User: The target is a glyoxalase-like domain-containing protein from Propionibacteriales, possibly just one domain of it.

Target sequence: MVKIAAVCLHGEDWRRGARFWAEALGYAPHPEAEDVLVPPDGDGPFLAVYGDATHLDLSTSGPEEQQAEIARLESIGAERVPDWPYPKGADFVVMRDPVGNLFCVLDHD

Starting nanobody: EVQLVESGGGLVQPGGSLRLSCAASGVTSSAYVMGWFRQAPGKGREFVATHTRLGSSGRTNYADSVKGRFTISRDNAGNSVYLQMNSLRAEDTAVYYCLFAALTKDLKAKDYRYWGQGTQVTVSS

Computed backbone of the complex, before any changes:
Amino acid sequence: MVKIAAVCLHGEDWRRGARFWAEALGYAPHPEAEDVLVPPDGDGPFLAVYGDATHLDLSTSGPEEQQAEIARLESIGAERVPDWPYPKGADFVVMRDPVGNLFCVLDHD
Amino acid sequence: EVQLVESGGGLVQPGGSLRLSCAASGVTSSAYVMGWFRQAPGKGREFVATHTRLGSSGRTNYADSVKGRFTISRDNAGNSVYLQMNSLRAEDTAVYYCLFAALTKDLKAKDYRYWGQGTQVTVSS
């Protein structure tokens, strides 16, 4: 069963957004990536502020679960995005839900 | 374990250009930061530029002192980042270190962050 590893928000003024969400959630910015907010005690998904498009990153326990979950998600209406420009060795698959929202299925936790 | 291979440093005249490369191997995460920090003699290590990768998303950040002159990018394979340094100034002279940092919830773990050996950039007439 997939889990939400990160919520990625869209926007241009990421510094303002990151300050807001850090205060709102009690999250802290990652020391090397101020636009990625980390939950205290490590409990909960990351919040990445103001990337290219709002989407979810979904984790699995490994490549076998990833493939099984992709098939299950397709059986309930998800679709792989055709012609996505994956980097070599990519460990994620980009999909859309039935109404067009992007998400990624990772091959790891 | 992540390993970093840096290249591209050297000696250049003011106003010149250099391109740094950093290739990461052993990457098992789709969520990480790669980029450069630099250290001039007698100073602390200073942020230069980073590329953040979270799943399919990517974003770049720059220190104010390099905006408009430096450009960070990565190749389609996703295993390398590059720093194109234009309009170099004497103040850019430093050892440039490649950084790889896994975006992990355990920021106290010593193995979430890896540094390259550094490459010297010298801007001198």
């Amino acid at each position: 069963m997939v889990k939400i590893a990160a919520v990625c928000l869209h926007g241009e003024d990421w510094r303002r957004g990151a300050r807001f969400w850090a205060e709102a959630l009690g999250y802290a910015p990652h020391p090397e990536a101020e636009d990625v907010l980390v939950p205290p005690d490590g409990d909960g998904p990351f919040l990445a502020v103001y990337g290219d498009a709002t989407h979810l990153d979904l984790s699995t326990s490994g490549p076998e679960e990833q493939q099984a979950e992709i098939a299950r998600l397709e059986s309930i209406g998800a679709e792989r995005v055709p012609d996505w420009p994956y980097p070599k060795g990519a460990d994620f698959v980009v999909m859309r839900d039935p109404v067009g929202n992007l998400f990624c299925v990772l091959d790891h936790d | 374990e992540v390993q970093l291979v840096e290249s591209g440093g050297g000696l250049v005249q003011p106003g010149g250009s250099l391109r740094l490369s950093c290739a990461a191997s052993g990457v098992t995460s789709s969520a990480y930061v790669m980029g450069w920090f630099r250290q001039a003699p007698g100073k602390g290590r200073e942020f230069v530029a980073t590329h953040t990768r979270l799943g399919s998303s990517g974003r770049t950040n720059y220190a104010d002192s390099v905006k408009g002159r430096f450009t960070i990018s990565r190749d389609n394979a996703g295993n390398s980042v590059y720093l194109q340094m234009n309009s170099l100034r004497a103040e850019d002279t430093a050892v440039y270190y490649c950084l790889f940092a896994a975006l992990t919830k355990d920021l106290k773990a010593k193995d979430y962050r890896y540094w390259g050996q550094g490459t010297q950039v010298t801007v001198s007439s």

Where is the site?

Advisor: It spans target strands and loops, including H30, E32, F46 and D91. Numbering runs sequentially along each chain. All structures and binding changes here are a model's predictions, not measurements.

User: If I introduce T to L at position 52, G to Y at 55 and K to G at 105 in the binder, does binding go down?

Advisor: No, predicted binding goes up. Binder L52 trades target A33 for V36 and Y50. Where glycine offered little, Y55 packs against target D57, D91, F92, L106 and H108. That added surface plausibly outweighs losing the lysine's contacts with target G42, G44 and F46. All three edits carry forward into the incumbent, the best design so far.

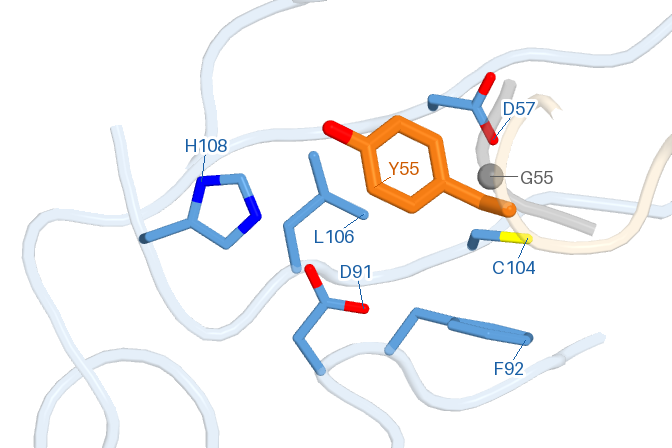
G to Y at 55 near target D57, F92 and L106, with the old side chain gray, the new orange and target residues blue. Each close-up shows one of several predicted models, with close polar atoms joined by dashes; a bond that most other predictions lack is treated as absent in the text.

User: What consequence do S to T at position 57 and G to R at 105 have?

Advisor: Predicted binding becomes much stronger. Binder T57 swaps serine's hydrogen bond to target H55 for one to Y50, and packs against H55. R105 fills glycine's gap, packing on target G42 and F46 and hydrogen-bonding to the backbone of A5 and G44, which suits arginine's long, donor-tipped side chain. Both edits join the incumbent, sharing the credit.

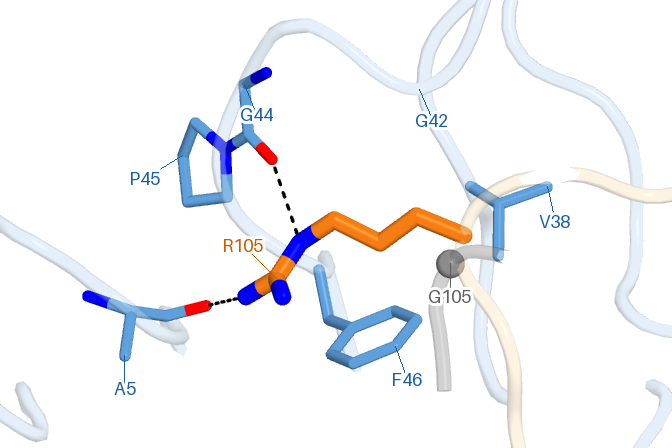
G to R at 105, near target A5, G44 and F46.

User: Consider T to V at position 57 and Y to R at 112. Do they raise, lower or preserve binding?

Advisor: They lower it in the model. Binder V57 still touches target H55 but lacks the hydroxyl that bonded to Y50. R112 replaces tyrosine's hydrogen bond to target E32 with a salt bridge, apparently without compensating. The incumbent stays.

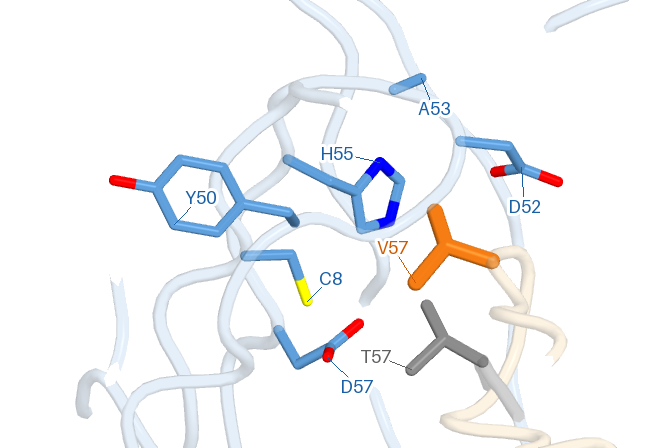
T to V at 57, near target Y50 and H55.

User: Is a trial with S to Y at position 30, L to V at 54 and R to S at 105 favourable?

Advisor: Unfavourable, by prediction. Binder Y30 gains packing along target P87 to F92 but loses serine's hydrogen bond to H108. V54 leaves target A6 and V36 for C8 and Y50. The short S105 keeps its bond to target G44 but no longer reaches A5 or F46.

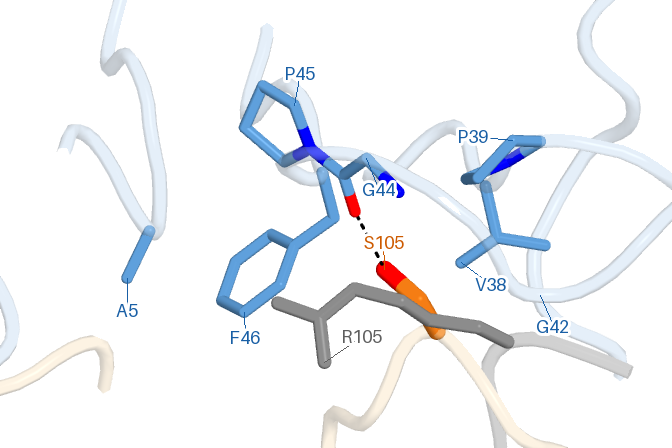
R to S at 105, near target A5, G44 and F46.

User: Would the binder bind better or worse after T to Y at position 57 and L to N at 99?

Advisor: Much worse, the model suggests. Binder Y57 hydrogen-bonds to target D35 instead of Y50, while L52 and R59 lose their packing on target Y50, perhaps crowded out by the ring. Binder position 99 had little contact to lose.

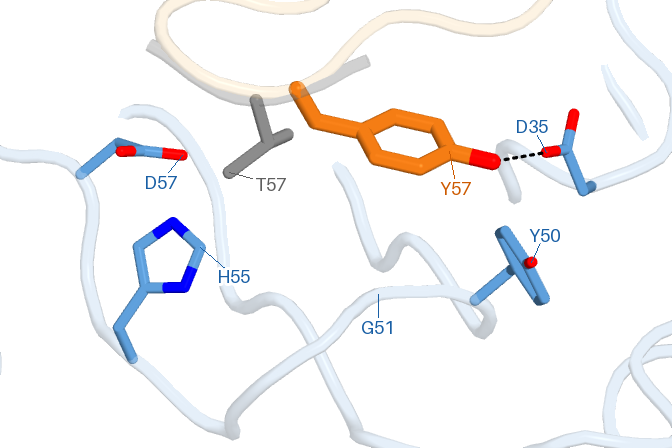
T to Y at 57, near target D35 and Y50.

User: Summarise the consequence of T to W at position 57 with R to L at 113.

Advisor: Sharply reduced predicted binding. Binder W57 packs on target C8, A48, Y50 and G51, but the hydrogen bond to Y50 disappears, as does binder L52's packing there. Uncharged L113 cannot keep arginine's salt bridge to target E32.

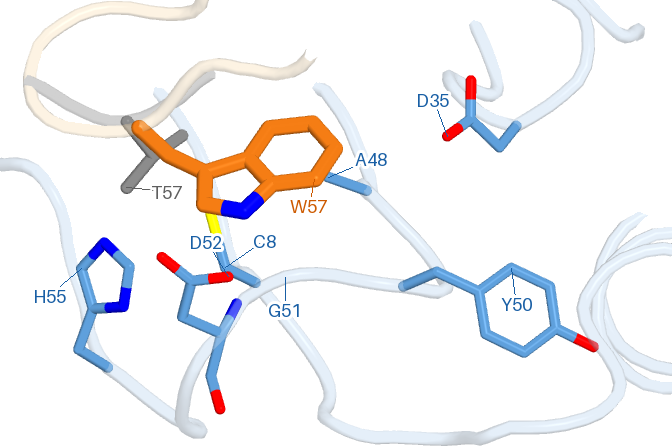
T to W at 57, near target C8, A48 and Y50.

User: If I introduce T to N at position 104 and L to F at 107, does binding go down?

Advisor: Yes, it is expected to drop. Binder position 104 loses its backbone hydrogen bond to target H30, perhaps through a loop shift. F107 meets target H30, P31 and V38 just as leucine does, so the ring finds no new partner.

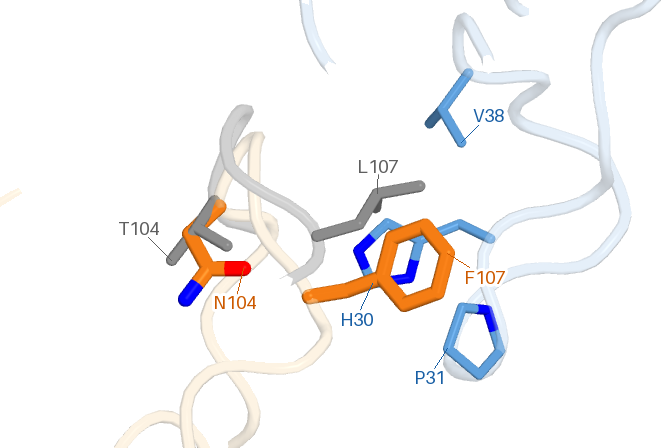
L to F at 107 and T to N at 104 near target H30, P31 and V38, with the old binder overlaid on the new pose.

User: What do G to F at position 58 and R to V at 105 do to binding?

Advisor: Computed binding becomes far weaker. Binder F58 finds no lasting contact, and neighbouring T57 loses its bond to target Y50. V105 still packs on target G42 and F46, but its hydrocarbon side chain cannot replace arginine's hydrogen bonds.

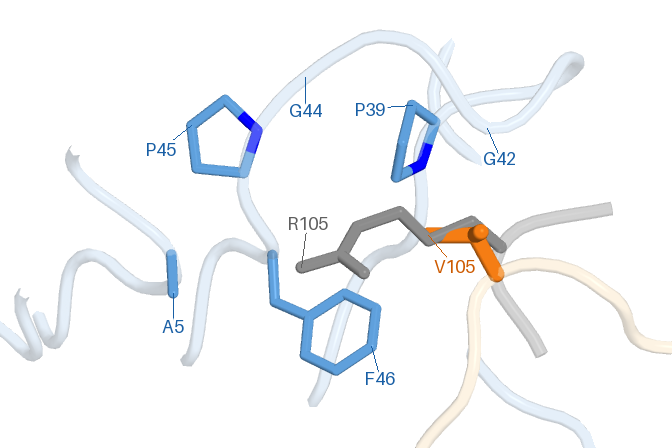
R to V at 105, near target G42 and F46.

User: Consider G to A at position 58 and R to G at 105. Is binding raised, lowered or preserved?

Advisor: Lowered, in the prediction. Neither new residue holds onto the target, so all of arginine's contacts vanish. Binder T57 again loses its bond to target Y50, hinting that the loop may need glycine's flexibility at 58.

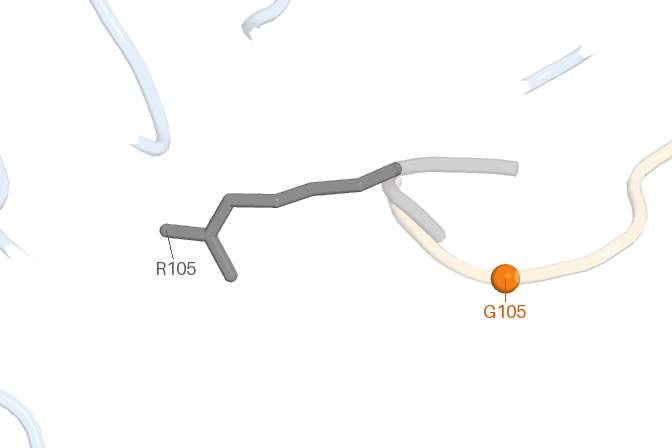
R to G at 105, with the old binder overlaid on the new pose and no target residue close enough to draw.

User: State whether L to V at position 54, T to I at 104 and R to H at 105 are favourable.

Advisor: Strongly unfavourable, as modelled. The variant has no reliable placement, so new contacts cannot be read. The edits alter the binder residues holding target A6, V36, H30 and G44, and shorter side chains at 54 and 105 may reach poorly.

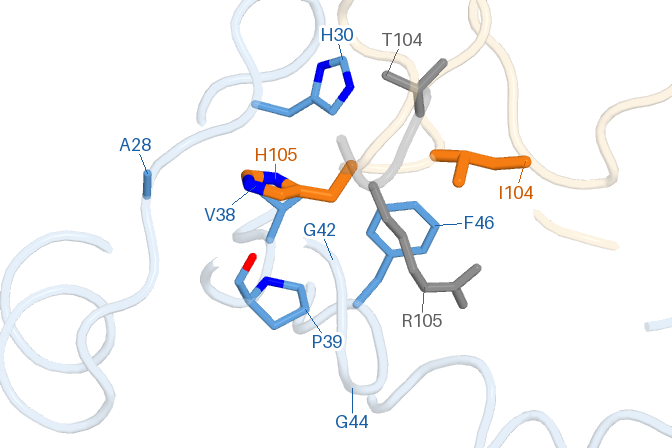
R to H at 105 and T to I at 104 near target H30, G44 and F46, overlaid on the incumbent's pose.

User: Would binding be better or worse after R to Y at position 59 and L to T at 103?

Advisor: Far worse, by prediction, and the pose is uncertain. Tyrosine cannot reproduce binder R59's salt bridge to target D35, and threonine offers less nonpolar surface than L103 lays against target H30 and V36. Either could matter.

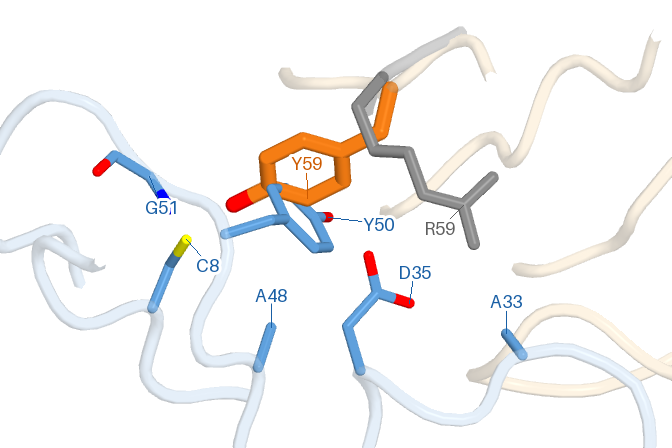
R to Y at 59 near target D35 and Y50, overlaid on the incumbent's pose.

User: Summarise the effect of T to G at position 104 with L to T at 107.

Advisor: Reduced computed binding. Binder G104 loses the backbone hydrogen bond to target H30, possibly because the loop loosens. The smaller T107 keeps target H30 and P31 but falls short of V38.

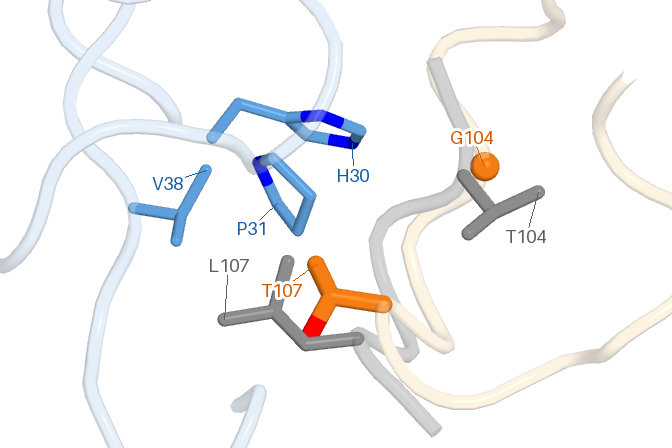
L to T at 107 and T to G at 104 near target H30, P31 and V38, with the old binder overlaid on the new pose.

User: If I introduce Y to F at position 55 and R to L at 105, does binding go down?

Advisor: Yes, predicted binding falls steeply. Binder F55 keeps tyrosine's current partners, target A5, A6, F46, D57, L106 and H108. L105 retains packing but forfeits the bonds to the target backbone, and binder T57 loses target Y50 and H55. The contacts point more toward 105, without isolating it.

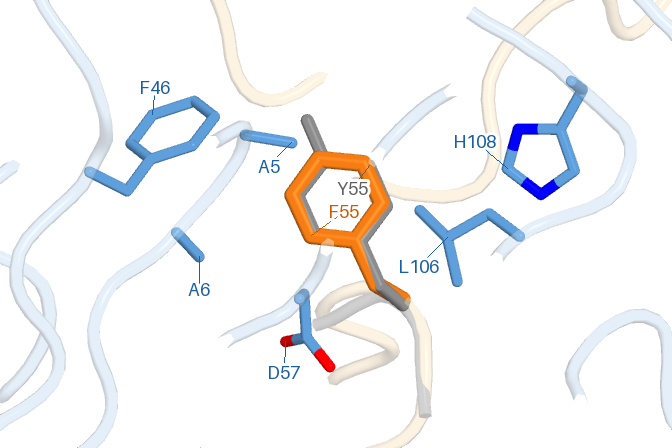
Y to F at 55, near target A6, F46, D57 and L106.

User: What follows from R to K at position 53, L to Y at 54 and A to K at 101?

Advisor: Much weaker modelled binding. Binder K53 keeps the charge but loses the salt bridge to target D91. The bulkier Y54 leaves target V36 and F46 for C8 and A48. K101 adds a salt bridge to target E32, apparently too little compensation.

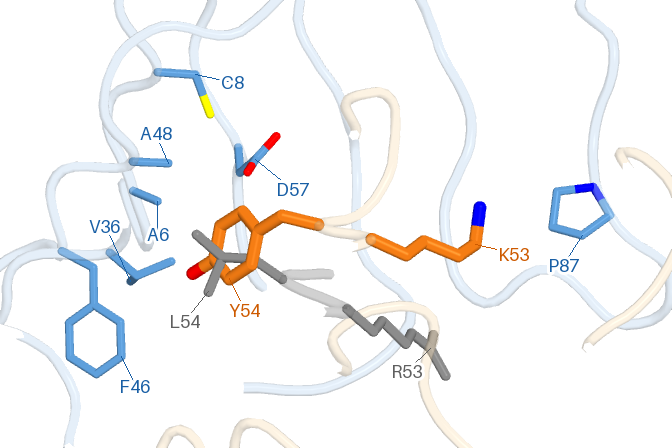
L to Y at 54 and R to K at 53, near target A6, F46 and P87.

User: Consider L to Q at position 103, T to L at 104 and R to D at 113. Which way does binding move?

Advisor: Far down in the prediction, with no trustworthy pose. Binder D113 would put a negative charge where arginine pairs with target E32, while the other edits may disturb the grip on target H30 and V36.

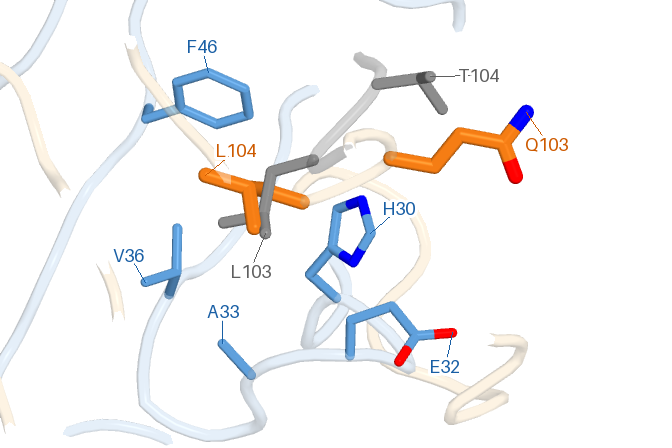
L to Q at 103 and T to L at 104 near target H30 and V36, overlaid on the incumbent's pose.

User: Are L to R at position 54, Y to F at 55 and L to G at 103 favourable or unfavourable?

Advisor: Very unfavourable in the model, which cannot place the binder confidently. Binder R54 would bring charge to nonpolar target A6, V36 and F46, G103 removes a packing side chain, and F55 drops a hydroxyl. Their effects cannot be separated.

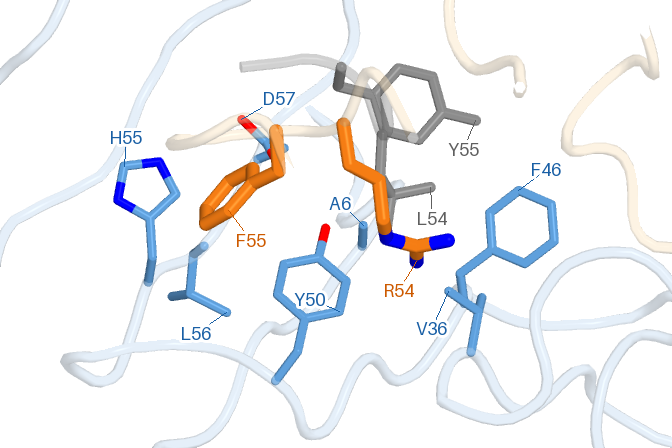
Y to F at 55 and L to R at 54 near target A6, V36 and F46, overlaid on the incumbent's pose.

User: Would it bind better or worse after R to N at position 53, G to S at 58 and R to Q at 105?

Advisor: Much worse, as computed. Binder N53 loses the salt bridge to target D91, and S58 only grazes target D52. Q105 packs on target G42 and F46 but, though polar, misses arginine's bonds to the backbone.

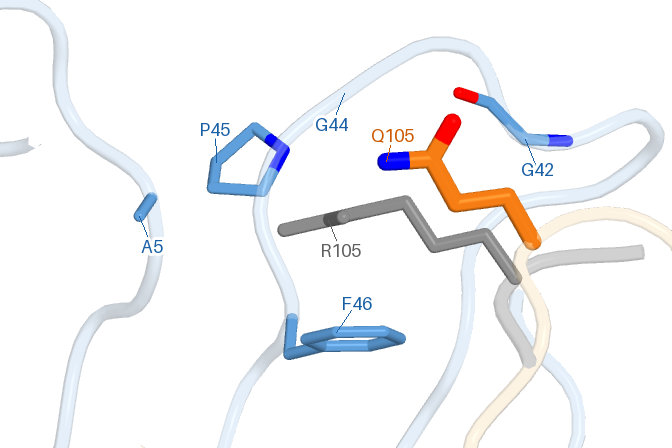
R to Q at 105, near target G42, G44 and F46.

User: Which design is best overall?

Advisor: The incumbent from the second trial, carrying L52, Y55, T57 and R105. Its predicted binding is far better than the start's, with moderate confidence in the interface.

Final sequence: EVQLVESGGGLVQPGGSLRLSCAASGVTSSAYVMGWFRQAPGKGREFVATHLRLYSTGRTNYADSVKGRFTISRDNAGNSVYLQMNSLRAEDTAVYYCLFAALTRDLKAKDYRYWGQGTQVTVSS

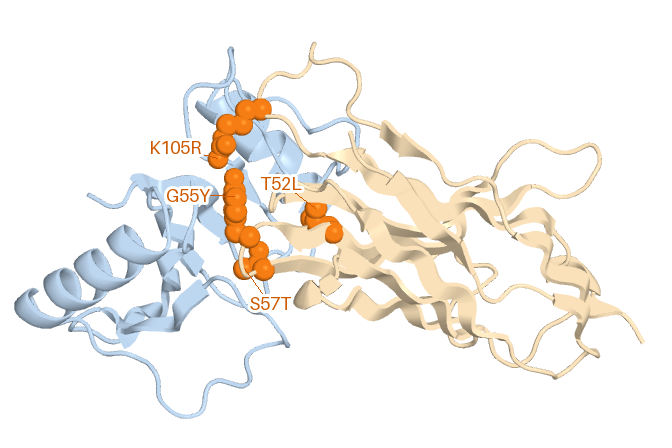
The final complex, with the target pale blue, the binder pale orange and changed side chains as orange spheres.

User: What does this target want from a binder?

Advisor: With the caveat that edits come in groups, the predictions favour a CDR2 with nonpolar packing from L52 and L54, an aromatic ring at 55, a small hydroxyl-bearing residue at 57 for target Y50, and glycine at 58. In CDR3, they favour L103, T104 and L107 around target H30, and R105 reaching the target backbone. Binder arginines 53, 59 and 113 pair with target D91, D35 and E32. Avoid removing those charges, putting large rings at 57, making the packing leucines polar, or replacing R105 with something shorter.